# Antibody variants against a DUF4442 domain-containing protein

The target was a DUF4442 domain-containing protein from Opitutae.

Target sequence: MKATDLALNRALGILDAPAGADHLLEMPFTPLVQNHLGTMHAAAQFALAEAASAECLQRHFGATLGPVFAVMRGVEVGYRRPATGDLLAYGQPDASTLTGLIDTLRHRGRTKAVILIDLKDRTGTLTFHGQFEWFISLAPPTPP

Starting antibody Fv, with heavy and light chains each numbered sequentially: VH: EVTLKESGPALVKPTQTLTLTCTFSGFPLNKIATAVGWIRQPPGKALEWLANIYYDDPKDYNPSLKNRLTISKDTSKNQVVLTMTNMDPVDTATYYCARDYYGLLDVWGQGTMVTVSS VL: DIQMTQSPSSLSASVGDRVTITCLASEDISGFLAWYQQKPGKAPKLLIYAAGTLYSGVPSRFSGSGSGTDYTLTISSLQPEDFATYYCQQDFTASLTFGGGTKVEIK

Predicted structure:
């Protein structure tokens, strides 16, 4: 399932990045996502980052893993410069996730994955940095 | 439906090698996220994990005992075998095998008591 | 190895009491924690996994909570069949480790 297929994400205007882009997702700076100060609402930034973290997992591991259950367990986030325009979401698994996730899932059926997300406006200004911790589980087989 | 049963000697002399067999039924040990493990419990004391063997043959051992342990499987016989060398009276314990299913020790054998004495 | 410290080592309680048992991991285990019940002469039985998920067939009076290094098992209203020894166990690493156990006895 793509992140942009979820009803909440569509309602917020979260879009796929254009083909060939370095980022994963984008959020246009519409009135819906603005706060009373004319900047992007902190909750909208979080929603974009969370969606991008799921997209990052799918792109790096989805073809190899097949169906999995994934649940957000925890986040560490920091808001940086004010968000005064469209935001672009960049994502990368941390080093241990990148190298160890597949084998751990295959042997133990469950693992932690950590995805690092940056949100930047179109000028490259960092507005948000987040570390997203996912619990991932293979679908348990039917009991014998 | 899912069962495991331990078998082996009840009495072992110090320095001898212990060999325990786990015979299991009701699940195959050739599917992803499936393993069989061994756990022991000295009388009146806590549980101590010893080893796991996974469906695709990798093995994990308790680091404090790794030089004394060997685990192997024969999936055609539904058996897992644990060997522990250089037995000592402190190794007197009940030895369990258990299914490790998606990282969970969800079904255990009844256990077999092994006494190490001269 | 991740050390699991369980407290108390024993407790006395009456039927109907609320009982809380704690388990402390020596490092962050990210919720990869299970609880087992063991009665004398019997193998352990899995009660809870993933810190707070009840295993199939476990009564709802059992619950688990916690995160990071600190975890608890709660029995909301102790029943006669709940007098047993309880163990926590981390499954965050492949080198599984158990807590020292908590014996729950009749007062």
């Amino acid at each position: 399932m793509k992140a942009t297929d979820l009803a909440l994400n569509r309602a917020l205007g979260i879009l796929d990045a254009p083909a060939g882009a370095d980022h994963l997702l984008e959020m246009p700076f519409t009135p819906l996502v603005q706060n009373h100060l004319g900047t992007m609402h902190a909750a909208a930034q979080f929603a974009l980052a969370e969606a991008a973290s799921a997209e990052c997992l799918q792109r790096h591991f989805g073809a190899t893993l097949g169906p999995v259950f994934a649940v957000m367990r925890g986040v560490e986030v920091g808001y940086r410069r004010p968000a005064t325009g469209d935001l672009l979401a960049y994502g990368q698994p941390d080093a241990s996730t990148l190298t160890g996730l597949i084998d751990t899932l295959r042997h133990r059926g469950r693992t932690k994955a950590v995805i690092l997300i940056d949100l930047k406006d179109r000028t490259g200004t960092l507005t948000f940095h987040g570390q997203f911790e996912w619990f991932i589980s293979l679908a348990p087989p039917t009991p014998p | 439906e899912v069962t495991l049963k331990e078998s082996g000697p009840a009495l072992v002399k110090p320095t001898q090698t212990l060999t325990l067999t786990c015979t299991f039924s009701g699940f195959p040990l050739n599917k992803i996220a499936t393993a069989v493990g061994w756990i022991r419990q000295p009388p009146g004391k806590a549980l101590e994990w010893l080893a796991n063997i996974y469906y695709d043959d990798p093995k994990d051992y308790n680091p404090s005992l790794k030089n004394r342990l060997t685990i192997s499987k024969d999936t055609s016989k539904n058996q897992v075998v644990l060997t522990m060398t250089n037995m000592d009276p402190v190794d007197t314990a009940t030895y369990y095998c258990a299914r490790d299913y998606y990282g969970l020790l969800d079904v255990w054998g009844q256990g077999t008591m092994v006494t190490v004495s001269s | 190895d991740i050390q699991m410290t369980q407290s108390p080592s024993s407790l006395s309680a009456s039927v109907g009491d609320r009982v809380t048992i704690t388990c402390l991991a020596s490092e962050d285990i990210s919720g990869f924690l299970a609880w087992y019940q063991q009665k004398p002469g019997k193998a352990p039985k899995l009660l809870i996994y993933a810190a707070g998920t009840l295993y199939s067939g476990v009564p709802s009076r059992f619950s688990g909570s916690g995160s990071g290094t600190d975890y608890t098992l709660t029995i909301s209203s102790l029943q006669p069949e709940d007098f047993a020894t309880y163990y926590c166990q981390q499954d965050f690493t492949a080198s599984l480790t158990f807590g020292g156990g908590t014996k729950v006895e009749i007062k």

All structures were generated computationally, and the effects on binding were predicted from them rather than measured.

## Trial 1: light G31Y

Light G31Y, in CDR-L1, was predicted to improve binding. Glycine had only grazed target Arg73, a strand residue, whereas tyrosine rested against it, so the benefit probably came from a side chain able to reach the arginine. The substitution was carried forward.

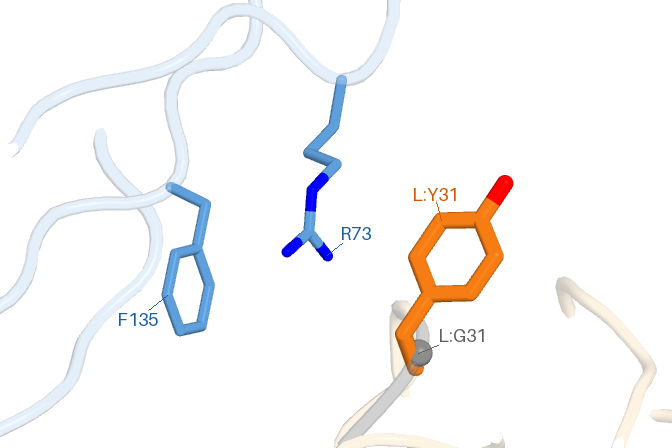
Light G31Y beside target Arg73 and Phe135, with the old side chain gray, the new one orange and target residues blue. Here and below, any dashes link polar atoms that lie close in one sampled model; the text follows the consensus of the predictions, so the two can differ.

## Trial 2: heavy Y54N

With heavy Y54N in CDR-H2, the design ranked far lower than the best design so far. Tyrosine had lain against the helical target residues His107 and Arg108. The asparagine variant could not be placed reliably, leaving its contacts unknown, but a small amide plausibly could not replace the ring's broad surface.

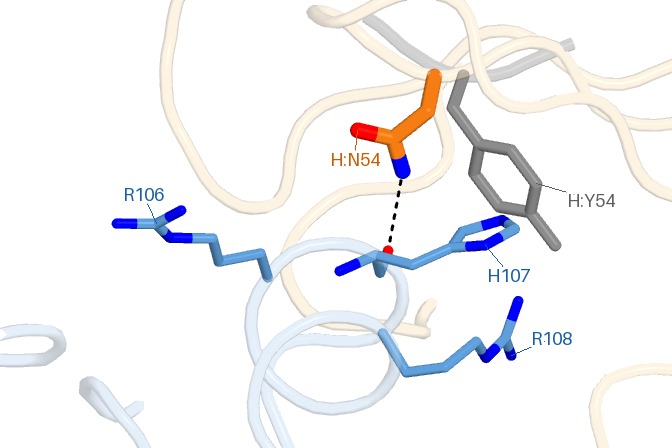
Heavy Y54N with target Arg106, His107 and Arg108.

## Trial 3: heavy I32E

Heavy I32E, in CDR-H1, left predicted binding about the same and was not kept. Isoleucine had nestled against target Arg106 and Leu138, while glutamate formed a salt bridge with Arg106. The charge pair may simply have offset the lost nonpolar contact.

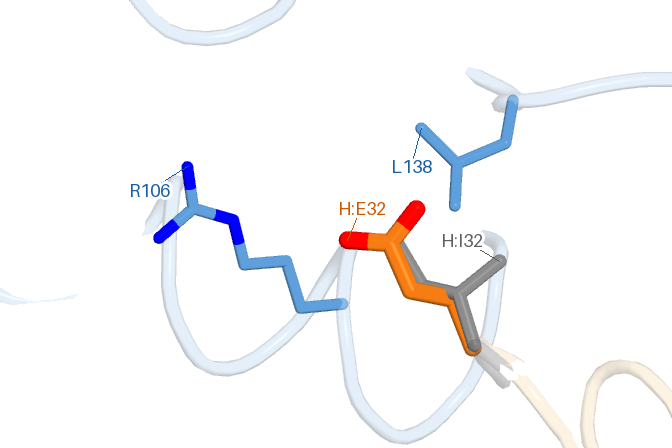
Heavy I32E with target Arg106 and Leu138.

## Trial 4: heavy P58K

The CDR-H2 substitution heavy P58K was expected to help and was retained. Lysine leaned on target His107, as proline had, but heavy Tyr55 and Asp56 now also settled against that histidine. Removing proline's backbone constraint may have let the loop fit the target helix more closely.

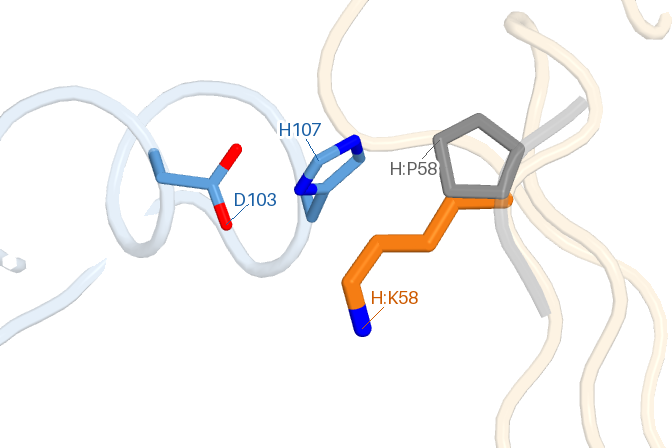
Heavy P58K with target Asp103 and His107.

## Trial 5: heavy Y102W

Heavy Y102W, in CDR-H3, ranked about level with the best design so far and was set aside. Tryptophan preserved tyrosine's contacts with target Gly109 and Leu138 and its backbone hydrogen bond to Arg110. It also reached target Pro141 and Pro143, while light Tyr55 met target Pro144. This extra contact with the target's tail brought no evident advantage.

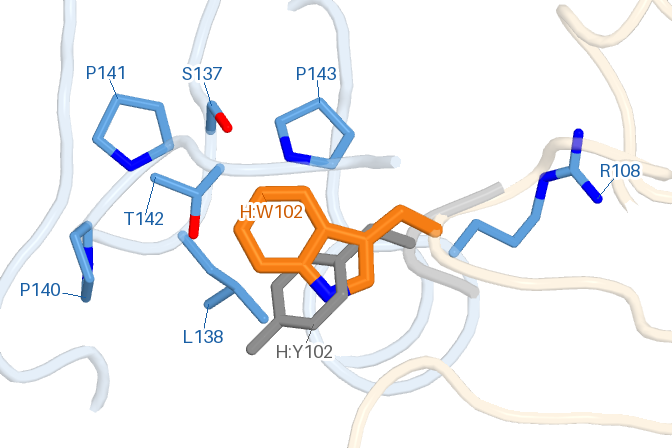
Heavy Y102W with target residues including Leu138, Pro140, Pro141 and Pro143.

## Trial 6: light F32Q

Light F32Q, in CDR-L1, was predicted to impair binding. Phenylalanine had covered the target strand residues Arg110, Thr111 and Phe135. Glutamine still touched Phe135 and hydrogen-bonded to Arg110, but left Thr111, and light Ser30 lost its hydrogen bond to target Lys112. New contacts from heavy Tyr102 to target Pro141 and from the heavy Gly103 backbone to target Arg110 apparently did not compensate.

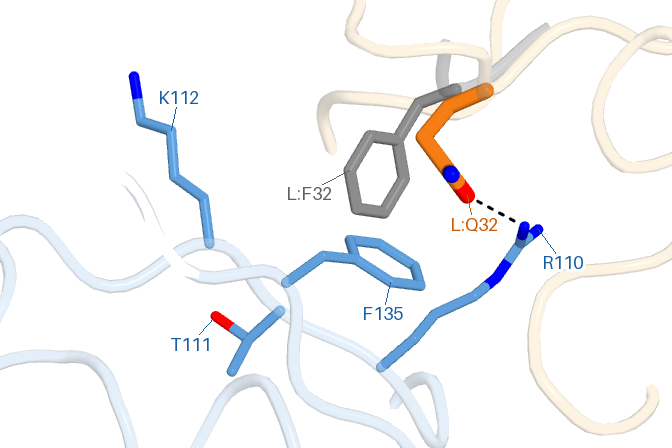
Light F32Q with target Arg110, Thr111, Lys112 and Phe135.

## Trial 7: heavy Y55Q

The variant carrying heavy Y55Q in CDR-H2 was predicted to bind more weakly. Tyrosine's contact with target His107 gave way to a hydrogen bond to the backbone of target Arg106, and light Ser30 gained contact with target Phe135. A ring against the histidine seemed worth more than a polar bond that had to compete with water.

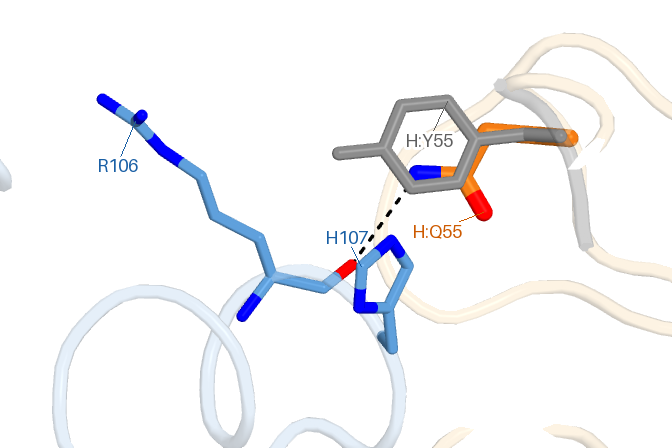
Heavy Y55Q with target Arg106 and His107.

## Trial 8: heavy G103E

Heavy G103E, in CDR-H3, was expected to hurt binding severely. Glycine had made a main-chain hydrogen bond with the backbone of target Arg108, and no dependable arrangement emerged for the glutamate variant. Such a close approach between backbones probably left little room for a long, charged side chain.

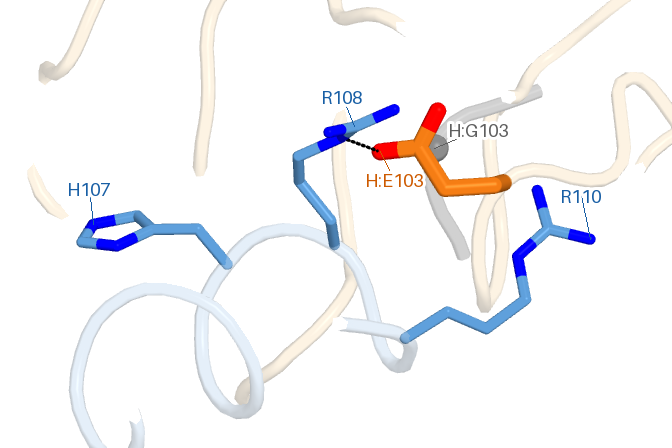
Heavy G103E with target His107, Arg108 and Arg110.

## Trial 9: heavy D100M and light Y31D

Together, heavy D100M and light Y31D ranked higher, and both were carried forward. Light Asp31 maintained tyrosine's contact with target Arg73 and added a salt bridge to it. Neither aspartate nor methionine at heavy position 100 touched the target consistently. Nearby in CDR-H3, however, heavy Tyr101 gained contact with target Pro140 and a hydrogen bond to the Thr142 backbone, and heavy Tyr102 reached target Pro141. The gain could have come from charge pairing, a repositioned loop or both.

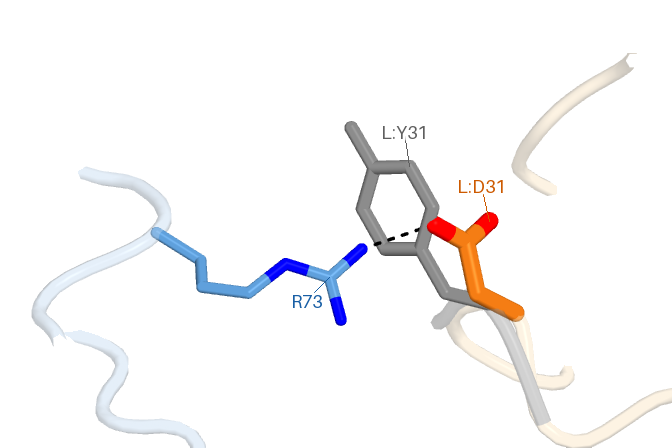
Light Y31D with target Arg73.

## Trial 10: heavy A33Q and light F32Y

Combining heavy A33Q with light F32Y was predicted to impair binding greatly. Heavy Ala33, in CDR-H1, had been hydrogen-bonded backbone to backbone with target Arg106, while light Phe32 had rested on target Arg110, Thr111 and Phe135. The new complex was too uncertain to interpret. Either larger side chain might have crowded its site, and their effects could not be separated.

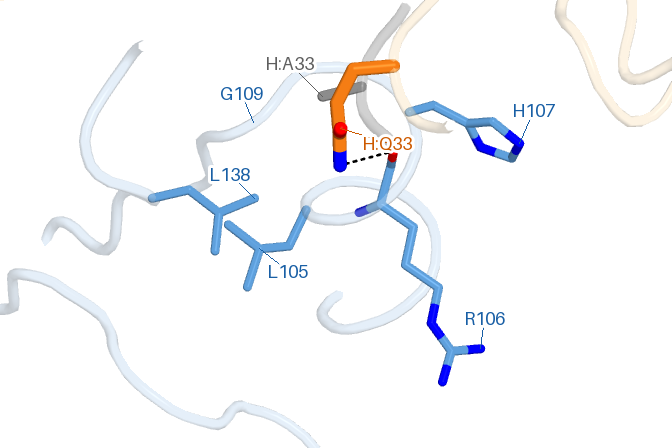
Heavy A33Q with target Leu105, Arg106, His107, Gly109 and Leu138.

## Trial 11: heavy Y102W and light S56L

Heavy Y102W paired with light S56L ranked lower than the best design so far. Tryptophan retained tyrosine's contacts and added target Gly109, but heavy Tyr101 lost its hold on target Pro140 and Thr142. In CDR-L2, serine had only brushed target Pro144, and leucine merely skimmed Pro143 and Pro144. The bulkier ring may have displaced its neighbor, whose tail contacts had not yet formed in trial 5, although the leucine could also have contributed.

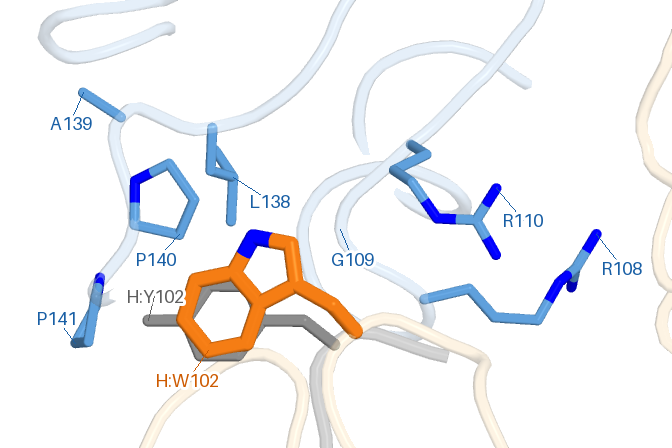
Heavy Y102W with target residues including Gly109, Arg110, Leu138, Pro140 and Pro141.

## Trial 12: light F32S and light T93Q

Weaker binding was predicted for light F32S with light T93Q. Serine sustained none of phenylalanine's contacts with target Arg110, Thr111 and Phe135, and the hydrogen bond from light Ser30 to target Lys112 disappeared. Light position 93, in CDR-L3, made only glancing contact with target Arg108 before and after. Loss of the ring was the likelier cause, though it was not isolated.

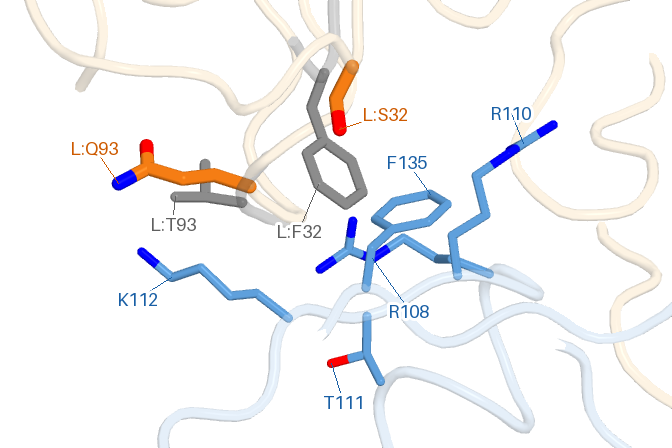
Light F32S and T93Q with target Arg108, Arg110, Thr111, Lys112 and Phe135.

## Trial 13: heavy A33E

Heavy A33E ranked far lower. Alanine's backbone hydrogen bond with target Arg106 was lost, and glutamate found no lasting partner. Heavy Ile32 also parted from target Leu138, as did heavy Tyr101 and Tyr102 from target Pro140. The site probably needed a small residue, a reading also consistent with the glutamate's neutral counterpart, glutamine, in trial 10.

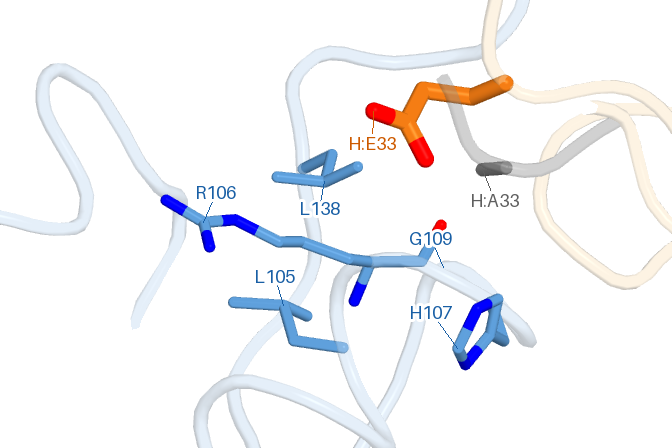
Heavy A33E with target Leu105, Arg106, His107, Gly109 and Leu138.

## Trial 14: light F32E and light S56L

Light F32E and light S56L together were expected to hurt binding greatly. Glutamate stayed against target Arg110 and formed a salt bridge with it, but gave up phenylalanine's contacts with Thr111 and Phe135. Light Ser30 and Phe92 lost their interactions with target Lys112, and the salt bridge from light Asp31 to target Arg73 broke. Light position 56 remained at the fringe of target Pro144, so the disruption pointed toward the glutamate without proving it responsible.

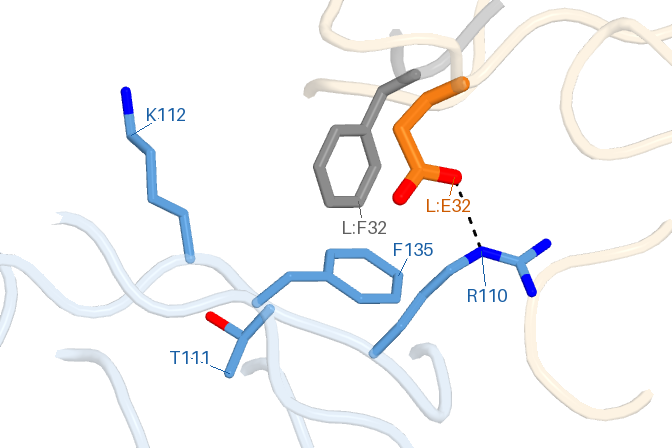
Light F32E with target Arg110, Thr111, Lys112 and Phe135.

## Trial 15: light F32N

With light F32N alone, the design was predicted to bind far more weakly. A hydrogen bond to target Arg110 replaced the ring's contact with Arg110, Thr111 and Phe135. Light Ser30 again lost its hydrogen bond to target Lys112, and light Asp31 its salt bridge with target Arg73. Phenylalanine thus appeared both to cover the strands and to position its CDR-L1 neighbors.

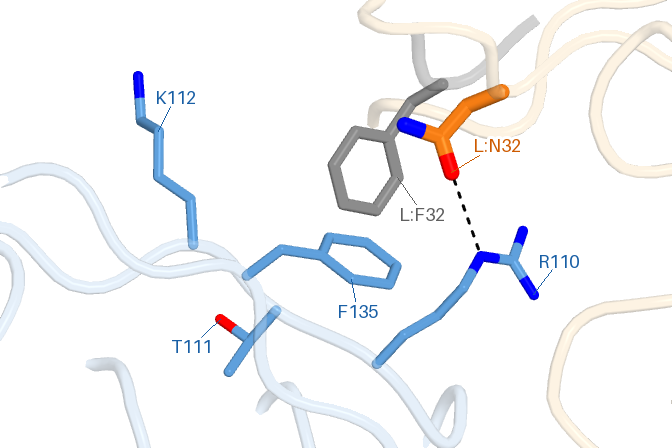
Light F32N with target Arg110, Thr111, Lys112 and Phe135.

## Heavy P58K, heavy D100M and light G31D

The best design overall came from trial 9 and differed from the start by heavy P58K, heavy D100M and light G31D. It ranked far higher than the starting design, and its interface was predicted with confidence.

Final sequence: VH: EVTLKESGPALVKPTQTLTLTCTFSGFPLNKIATAVGWIRQPPGKALEWLANIYYDDKKDYNPSLKNRLTISKDTSKNQVVLTMTNMDPVDTATYYCARMYYGLLDVWGQGTMVTVSS VL: DIQMTQSPSSLSASVGDRVTITCLASEDISDFLAWYQQKPGKAPKLLIYAAGTLYSGVPSRFSGSGSGTDYTLTISSLQPEDFATYYCQQDFTASLTFGGGTKVEIK

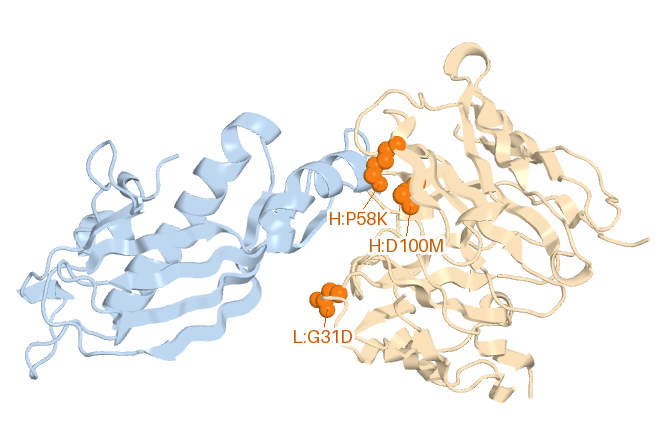
The whole final complex, with the target pale blue, the binder pale orange and side chains that differ from the start as orange spheres.

On the target's strands, the predictions favored phenylalanine at light position 32 and a side chain reaching target Arg73 from light position 31. Aspartate ranked highest there, though only in combination with heavy Met100. Light Ser30, Asp91 and Phe92 engaged target Lys112 or Arg110 but were never varied.

At the helix around target His107, the predictions favored tyrosines at heavy positions 54 and 55, lysine over proline at 58, and small residues at 33 and 103, where the backbones met. Heavy position 32 accepted isoleucine or glutamate. Heavy Tyr101 and Tyr102 held the proline-rich tail, with no benefit from tryptophan at 102.

The changes to avoid, by these predictions, were long side chains where the backbones paired and smaller polar residues in place of the rings at light 32 and heavy 54 and 55, even when a new hydrogen bond or salt bridge formed.